The target was a Peptidase C1A papain C-terminal domain-containing protein from rosids.

Target sequence, possibly one domain of the protein: SNTQSSDYLAATISGYETIPSNDEEALLKAVSQQPVSTVIDGSGYVFKYYSGGVFDGECGTEMSHAVAIVGYGINEEGTKYWLVKNSWGESWGENGYMRIKRDVDAPEGMCGLARLAFYPLA

Starting nanobody, numbered sequentially along the chain: QVQLQESGGGLVQAGGSLRLSCVASGRTISNDLMVWFRQAPGKERKFVAAIFGEITLYAESVKGRFTISRDNAKNTVHLQMNSLKPEDTAVYYCHSLNLALNEGYWGKGTQVTVSS

This is the structural model for those sequences.
């Protein structure tokens, strides 16, 4: 039978491994091992005009914009952040990147970034 | 051009059920992130449920009562809404996010009214 081909096709169609929702600790572990795609609310005015620093401004909970989380860190003031690569060119944010506050009280994270996060399966 | 059309809304008594449908045209949505949102009068639009592949997510306020599903043969996403409450009254919107193009598309919305 062609069982191996059928199993492979099903896995290929699925295509992604998801991180436990609303769990920034699980997200941190995944980001330490590879870039992780996530979906954020990118519709807010403050987000669209972000120019630098660790973002902790107003954003909603719409799942409207995909970005990649490529790292994390802590700034000189002790604020934890995610390092996010956006797709709006190098003139946006910090040379096309954004630092978003990490380990916030809301379980879905800043701008909803911990709600649905995933990476491609190899 | 991608178009999303919601249907299935209406007036229902508290405790009742409705099944919303979101039919897509212009492209296949089987690999998109499909999301239901709702917006009550005077309030901001809020997340209700999402489906991506076989993964489903729900707002805490609807867990156990609402079920999102996808019928890829009909290019359609459904929201089965059971045990409806007056606070579920809202316009319900379907949203499709094409991850390859990072492009989002909104439906026009369908009104759900739950009377007490």
């Amino acid at each position: 039978s062609n069982t191996q081909s059928s199993d492979y096709l099903a896995a290929t169609i699925s295509g992604y491994e998801t991180i436990p929702s609303n769990d920034e600790e699980a997200l941190l572990k995944a980001v330490s091992q590879q870039p992780v795609s996530t979906v954020i609310d990118g519709s807010g005015y403050v987000f669209k005009y972000y120019s630098g620093g660790v973002f902790d401004g107003e954003c909603g909970t719409e799942m409207s914009h995909a970005v990649a989380i490529v790292g994390y860190g802590i700034n000189e003031e002790g604020t934890k952040y995610w390092l996010v690569k956006n797709s709006w060119g190098e003139s946006w944010g910090e040379n096309g990147y954004m630092r978003i506050k990490r380990d916030v009280d809301a379980p879905e994270g800043m701008c909803g970034l911990a709600r649905l996060a995933f990476y491609p399966l190899a | 051009q991608v178009q999303l059309q919601e249907s299935g809304g209406g007036l229902v008594q508290a405790g009742g059920s409705l099944r919303l449908s979101c039919v897509a045209s212009g492209r296949t949505i089987s690999n998109d992130l499909m999301v239901w949102f709702r917006q009550a009068p005077g309030k901001e639009r809020k997340f209700v449920a999402a489906i991506f592949g076989e993964i489903t997510l729900y707002a805490e306020s609807v867990k156990g009562r609402f079920t999102i599903s996808r019928d890829n043969a009909k290019n359609t996403v459904h929201l089965q809404m059971n045990s409806l409450k007056p606070e579920d009254t809202a316009v319900y919107y379907c949203h499709s996010l094409n991850l390859a193009l990072n492009e989002g598309y909104w439906g026009k919305g369908t009104q759900v009214t739950v009377s007490s």

All structures, and all verdicts on whether a mutation helped, hurt or left binding unchanged, were computed rather than measured.

## Mutant 1: N102Y

N102Y, in CDR3, was less likely to bind, by the model, than the starting design, which remained the incumbent. The asparagine had hydrogen-bonded to target H65 and the backbone of A66, and packed against both. The mutant could not be placed reliably, perhaps because a bulky ring cannot reproduce the bonds of a short amide.

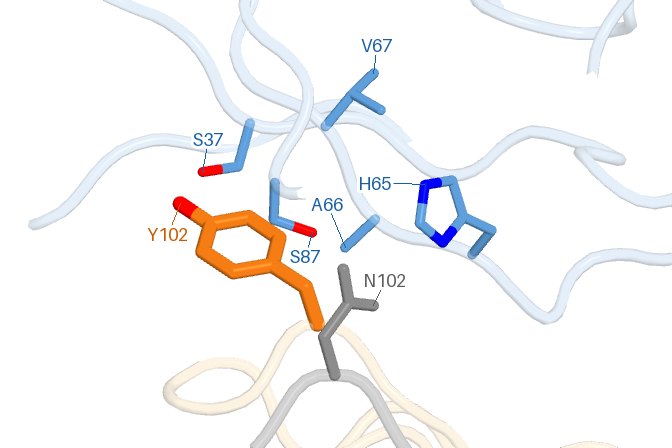
N102Y near target H65, A66 and S87, with the old side chain gray, the new one orange and target residues blue. In every panel, a dashed line is a polar contact in that particular model; the discussion ignores those that don't recur across predictions.

## Mutant 2: N31L

With N31L in CDR1, the predicted likelihood of binding stayed about the same. The asparagine had made no consistent contact, whereas leucine rested against target I13. That hydrophobic contact brought no clear benefit, and the incumbent stood.

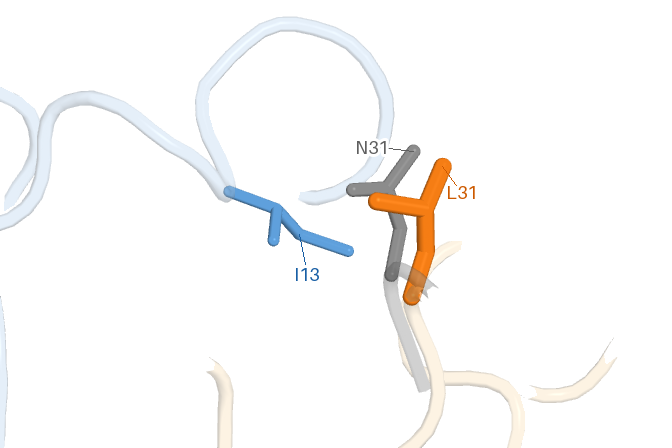
N31L beside target I13.

## Mutant 3: N31G/A100G

The model rated N31G/A100G about as likely to bind as the incumbent, and neither mutation was kept. Neither position held the target steadily before or after, so removing these side chains probably cost little. Elsewhere, binder F52 picked up target L116.

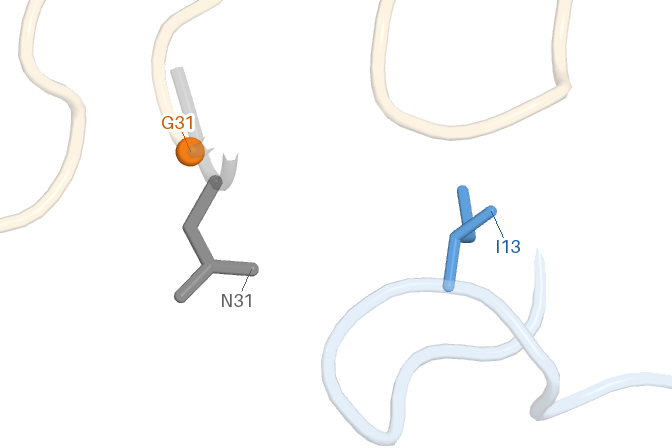
N31G near target I13.

## Mutant 4: L57K/N102E

L57K/N102E was far less likely to bind, by the model, and was discarded. Binder L57, in CDR2, had lain against target R115 and L116, and the mutant had no dependable pose. Lysine may have been repelled by that arginine, and glutamate cannot donate hydrogen bonds as binder N102 could, but the two effects were not separated.

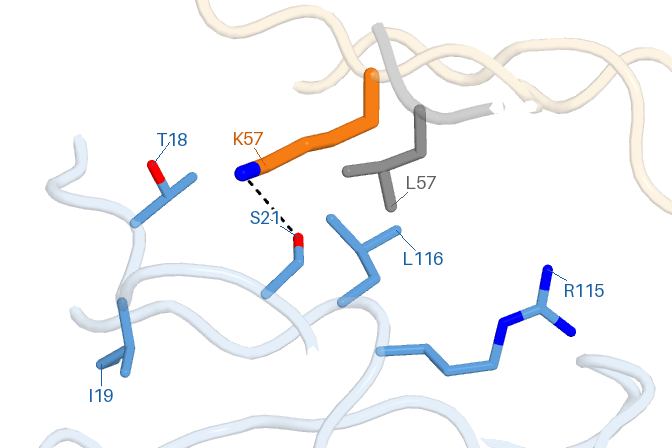
L57K near target T18, R115 and L116.

## Mutant 5: A100E

A100E, in CDR3, left the modelled chance of binding essentially unchanged. Neither alanine nor glutamate made a lasting contact, suggesting that the new charge faced solvent. The starting design remained the incumbent.

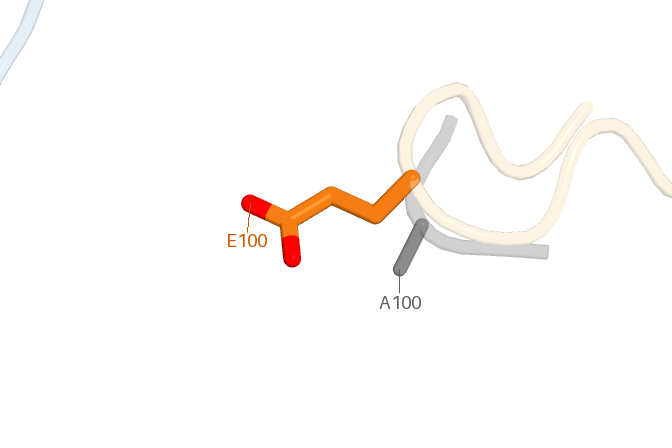
A100E, with no target residue close enough to draw.

## Mutant 6: L99V

L99V made the nanobody more likely to bind, by the model, and became the incumbent. In CDR3, leucine had packed against target F118 alone, while valine met both F118 and Y16. The shorter, branched side chain may have let the loop settle closer to these rings.

Binder F52 also gained target L116, and binder H95 gained target S64. The gain came despite binder F47 losing target R115, and binder L57 losing both R115 and L116.

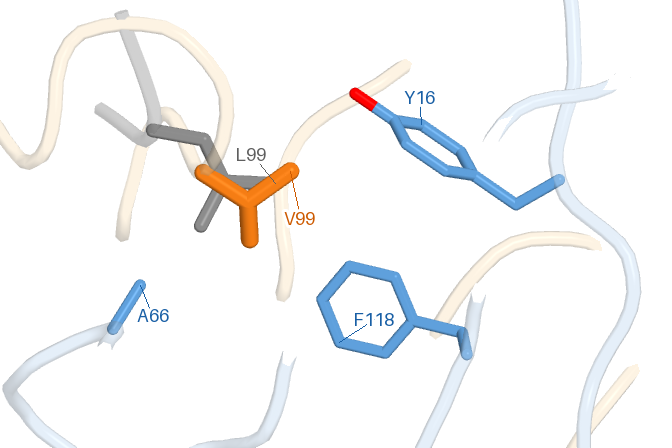
L99V among target Y16, A66 and F118.

## Mutant 7: F52L

The model judged F52L, in CDR2, less likely to bind, so it was dropped. Phenylalanine had spanned target Y16, L116 and F118, but leucine held only F118. The pose shifted, with binder V99 losing target Y16 and binder L57 regaining target R115. In this background, the smaller side chain apparently could not hold the whole patch.

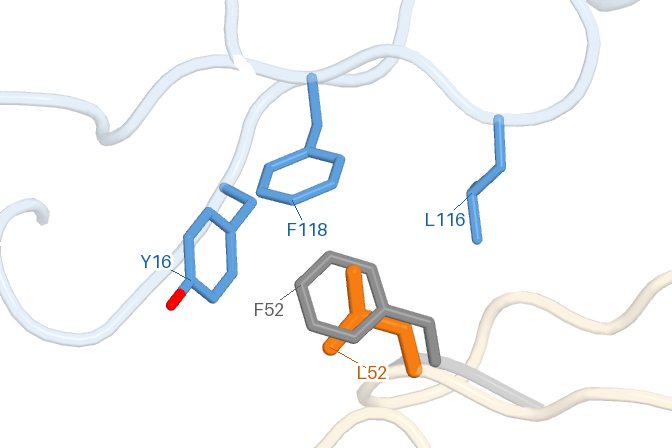
F52L beside target Y16, L116 and F118.

## Mutant 8: I55Y/N102G

For I55Y/N102G, the predicted likelihood of binding fell steeply, and the incumbent stayed. Binder I55 had packed against target T18, and the mutant's placement was too uncertain to assign contacts. Glycine removed the amide that had bonded to target H65 and A66, a plausible cause, though tyrosine at 55 may have contributed.

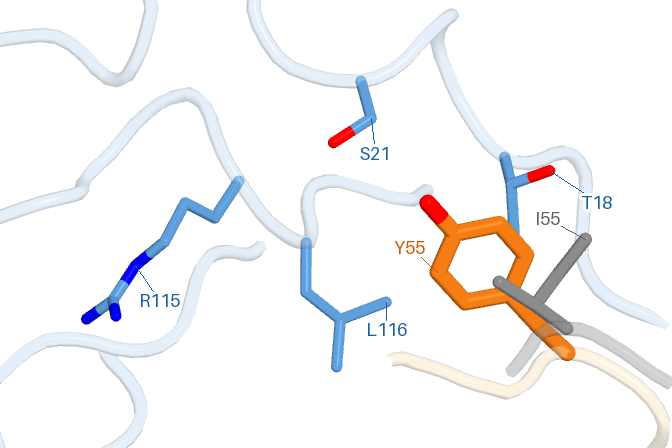
I55Y near target T18, S21 and L116.

## Mutant 9: N102Q

N102Q was less likely to bind, by the model, and was not retained. Glutamine lay against target S87 and made neither of asparagine's hydrogen bonds to target H65 and A66. Added packing elsewhere, including binder L97 against target A66, did not compensate. Since the amide was preserved, the site appeared sensitive to one extra methylene of reach.

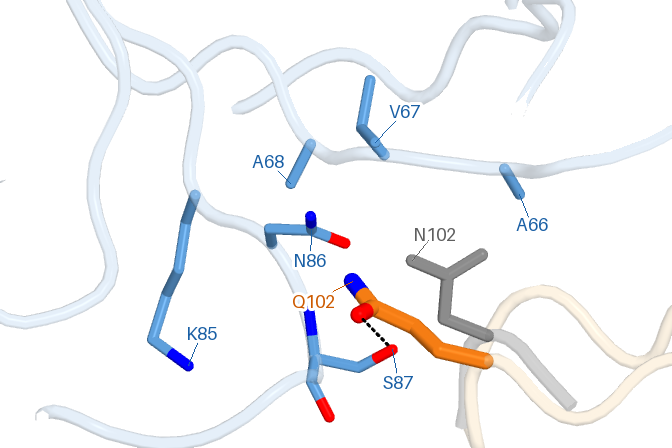
N102Q near target A66, N86 and S87, with the old binder laid onto the new pose.

## Mutant 10: N31L

Tried on the V99 incumbent, N31L was more likely to bind, by the model, and was carried forward. Asparagine had no stable partner, while leucine grazed target I13, S14, G15 and Y16. Binder I55 also gained target L116. These light contacts only partly explained the gain. The same mutation had been neutral earlier, so V99 may have seated the binder where leucine became useful.

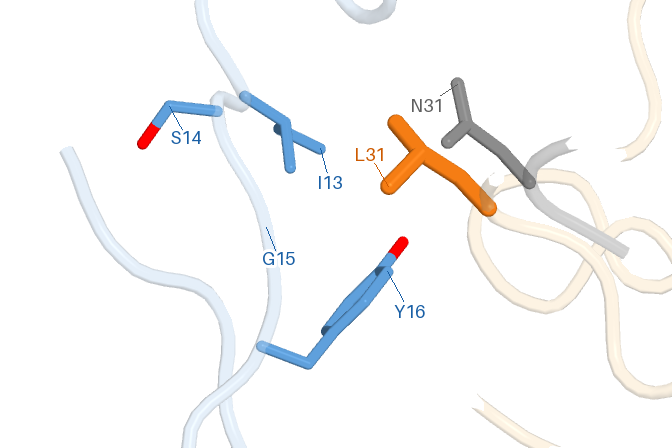
N31L alongside target I13, S14, G15 and Y16.

## Mutant 11: L31H/V99I

L31H/V99I lowered the modelled likelihood of binding and was set aside. Histidine lost leucine's light contact with target I13 through Y16. Isoleucine kept target F118 but lost Y16, resembling the original leucine at 99. Binder F52 also lost target T18, and binder I55 lost target L116. Either mutation could have loosened the fit.

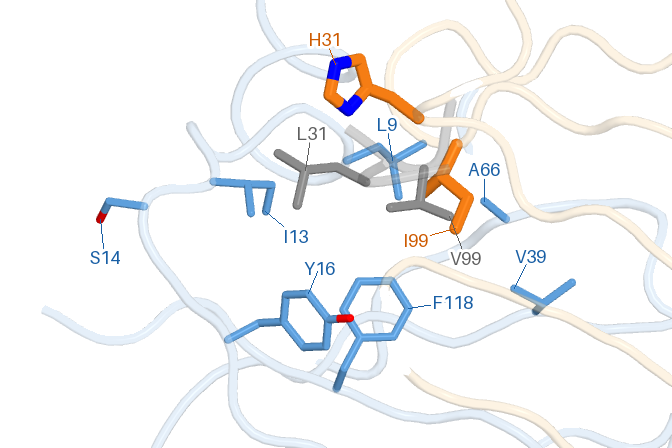
L31H/V99I near target I13, Y16 and F118.

## Mutant 12: L31D

By the model, L31D was less likely to bind than the incumbent, which stayed. Aspartate made no persistent contact where leucine had brushed the target. Binder F52, I55 and V99 lost target T18, L116 and Y16, respectively. A small charged group probably suited this partly nonpolar surface poorly, and the wider losses suggested that leucine had helped position its neighbors.

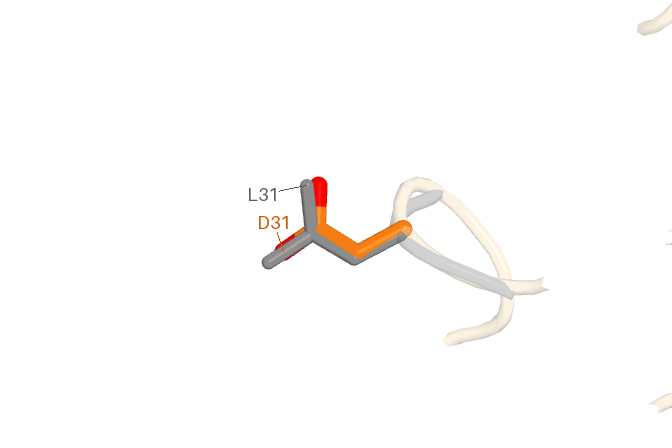
L31D with the old binder laid onto the new pose and no target residue close enough to draw.

## Mutant 13: I55K

I55K, in CDR2, was predicted to be more likely to bind and joined L31 and V99 in the incumbent. Isoleucine had packed against target T18 and L116, whereas lysine hydrogen-bonded to target S21. Its long, flexible chain evidently reached a polar partner that isoleucine could not use, which seemed to outweigh the lost packing.

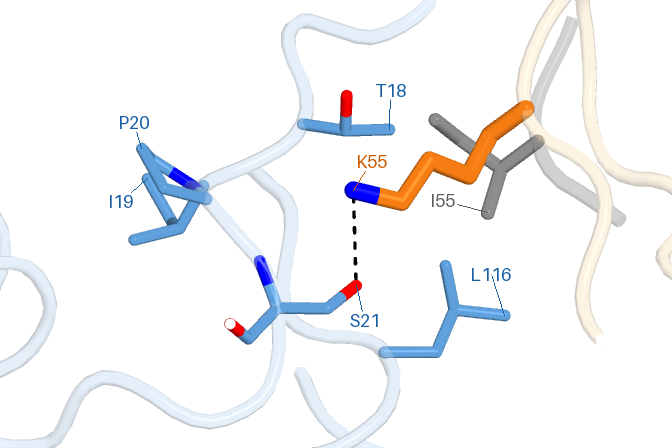
I55K near target T18, S21 and L116.

## Mutant 14: V35Y/F52I

V35Y/F52I came out less likely to bind in the model, and neither mutation was kept. Valine had only skimmed target M63, while tyrosine packed against it and hydrogen-bonded to its backbone. Isoleucine at 52 retained target Y16, L116 and F118 but lost T18. Binder L31 gained packing on target I13 and Y16, plus a backbone hydrogen bond to Y16.

Against that, binder L33 lost target V39, binder L97 lost target S64, and the salt bridge from binder R45 to target E62 broke. The tyrosine may have wedged this side open, but it was not tested alone.

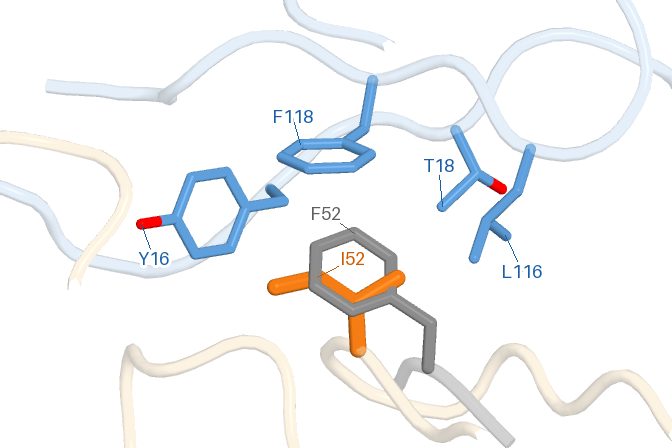
F52I beside target Y16, T18, L116 and F118.

## Mutant 15: A100E

On the current incumbent, A100E was about equally likely to bind, by the model, and was not adopted. Alanine now lightly touched target I13 and Y16, and glutamate packed against I13 and hydrogen-bonded to Y16. Binder L31 gained packing on target Y16, while binder F52 lost target T18. The cost of partly burying a charge may have offset the new bond.

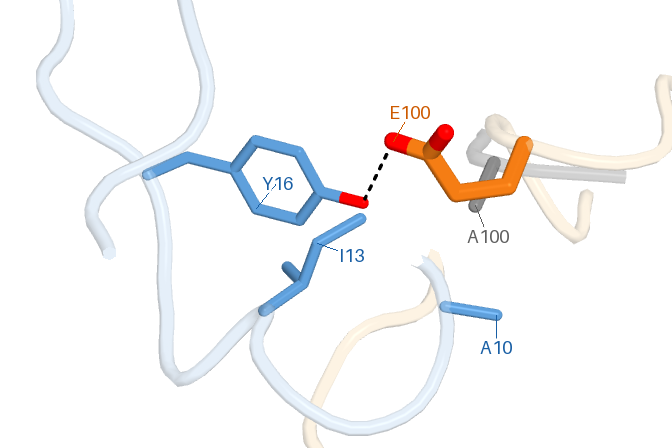
A100E near target A10, I13 and Y16.

## Mutant 16: L31W/V99F

The model made L31W/V99F far less likely to bind, leaving the incumbent in place. Tryptophan packed against target G15 and Y16, where leucine had sat lightly. Phenylalanine kept target F118 and reached V39 and A66, but gave up Y16. Binder F52 lost target T18 and L116, and binder R45 lost its salt bridge. One or both large rings may have displaced the surrounding interface.

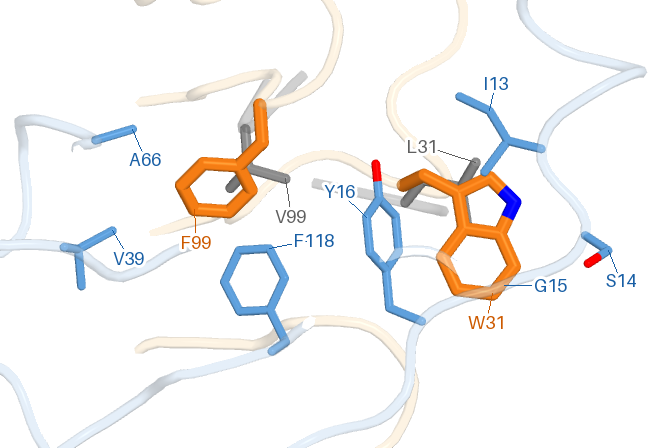
L31W/V99F among target G15, Y16, V39, A66 and F118.

## Mutant 17: F52L/A100E

F52L/A100E was more likely to bind, by the model, and became the incumbent. Leucine gave up phenylalanine's contact with target T18 but this time held Y16, L116 and F118. Glutamate again packed against target I13 and hydrogen-bonded to Y16. Binder L31, K55 and L57 gained packing on target Y16, T18 and R115, respectively.

A100E alone had been neutral on the same incumbent, so adding F52L made the difference, although it had hurt earlier. Binder L31, K55 and E100 may have steadied the pose enough for leucine to fit. Whether it needed E100 was not tested.

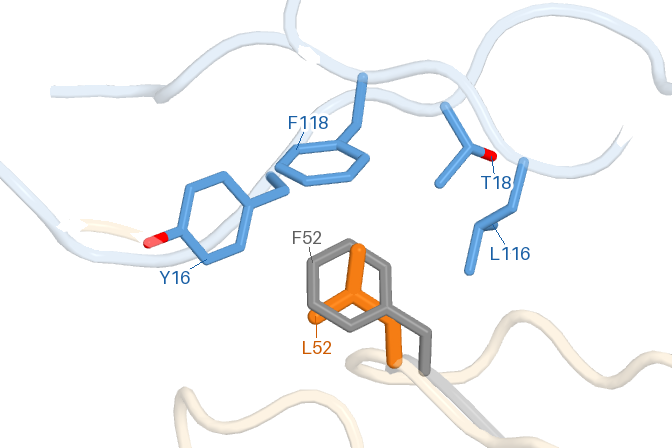
F52L beside target Y16, T18, L116 and F118.

## Mutant 18: L31N

L31N, restoring the original residue, was far less likely to bind, by the model, and the incumbent stood. Leucine had packed against target I13 and Y16, while asparagine only skirted I13 through Y16. A position that had mattered little at first appeared to need hydrophobic packing once its neighbors had changed.

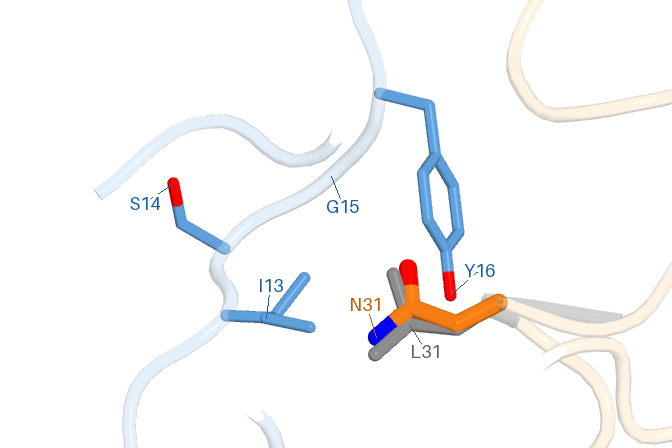
L31N alongside target I13, S14, G15 and Y16.

## What the predictions favored

The best design was mutant 17, carrying N31L/F52L/I55K/L99V/A100E. By the model, it was far more likely to bind than the start, and its interface was confidently predicted.

Final sequence: QVQLQESGGGLVQAGGSLRLSCVASGRTISLDLMVWFRQAPGKERKFVAAILGEKTLYAESVKGRFTISRDNAKNTVHLQMNSLKPEDTAVYYCHSLNVELNEGYWGKGTQVTVSS

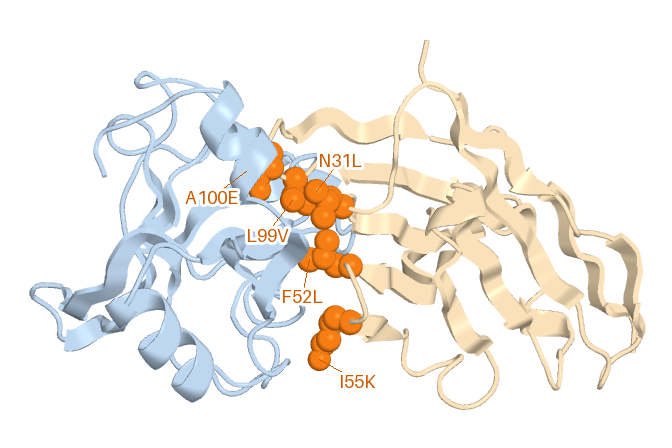
The final complex, with the target pale blue, the binder pale orange and side chains that differ from the start as orange spheres.

The predictions favored moderately sized aliphatic side chains around target I13, Y16, L116 and F118: leucine at binder 31, valine at 99 and, in the final background, leucine at 52. Polar contacts flanked this patch, from binder K55 to target S21 and from binder E100 to target Y16, though the glutamate gave no gain alone.

Asparagine was preferred at binder 102, where it ended up hydrogen-bonding to target H65, S87 and the A66 backbone. Every mutant that replaced it fared worse. Binder L33, F37, F47, L57, H95 and L97 supplied the remaining packing, across target V39, E62 through H65, R115 and L116, although none was varied alone.

With V99 in place, the predictions disfavored polar or charged residues at binder 31. They also argued against added bulk at 31, 35 and 99 and lysine at 57, though that evidence came from double mutants. Extra contacts were no guarantee of a gain, and the favored leucines at 31 and 52 helped only alongside other mutations.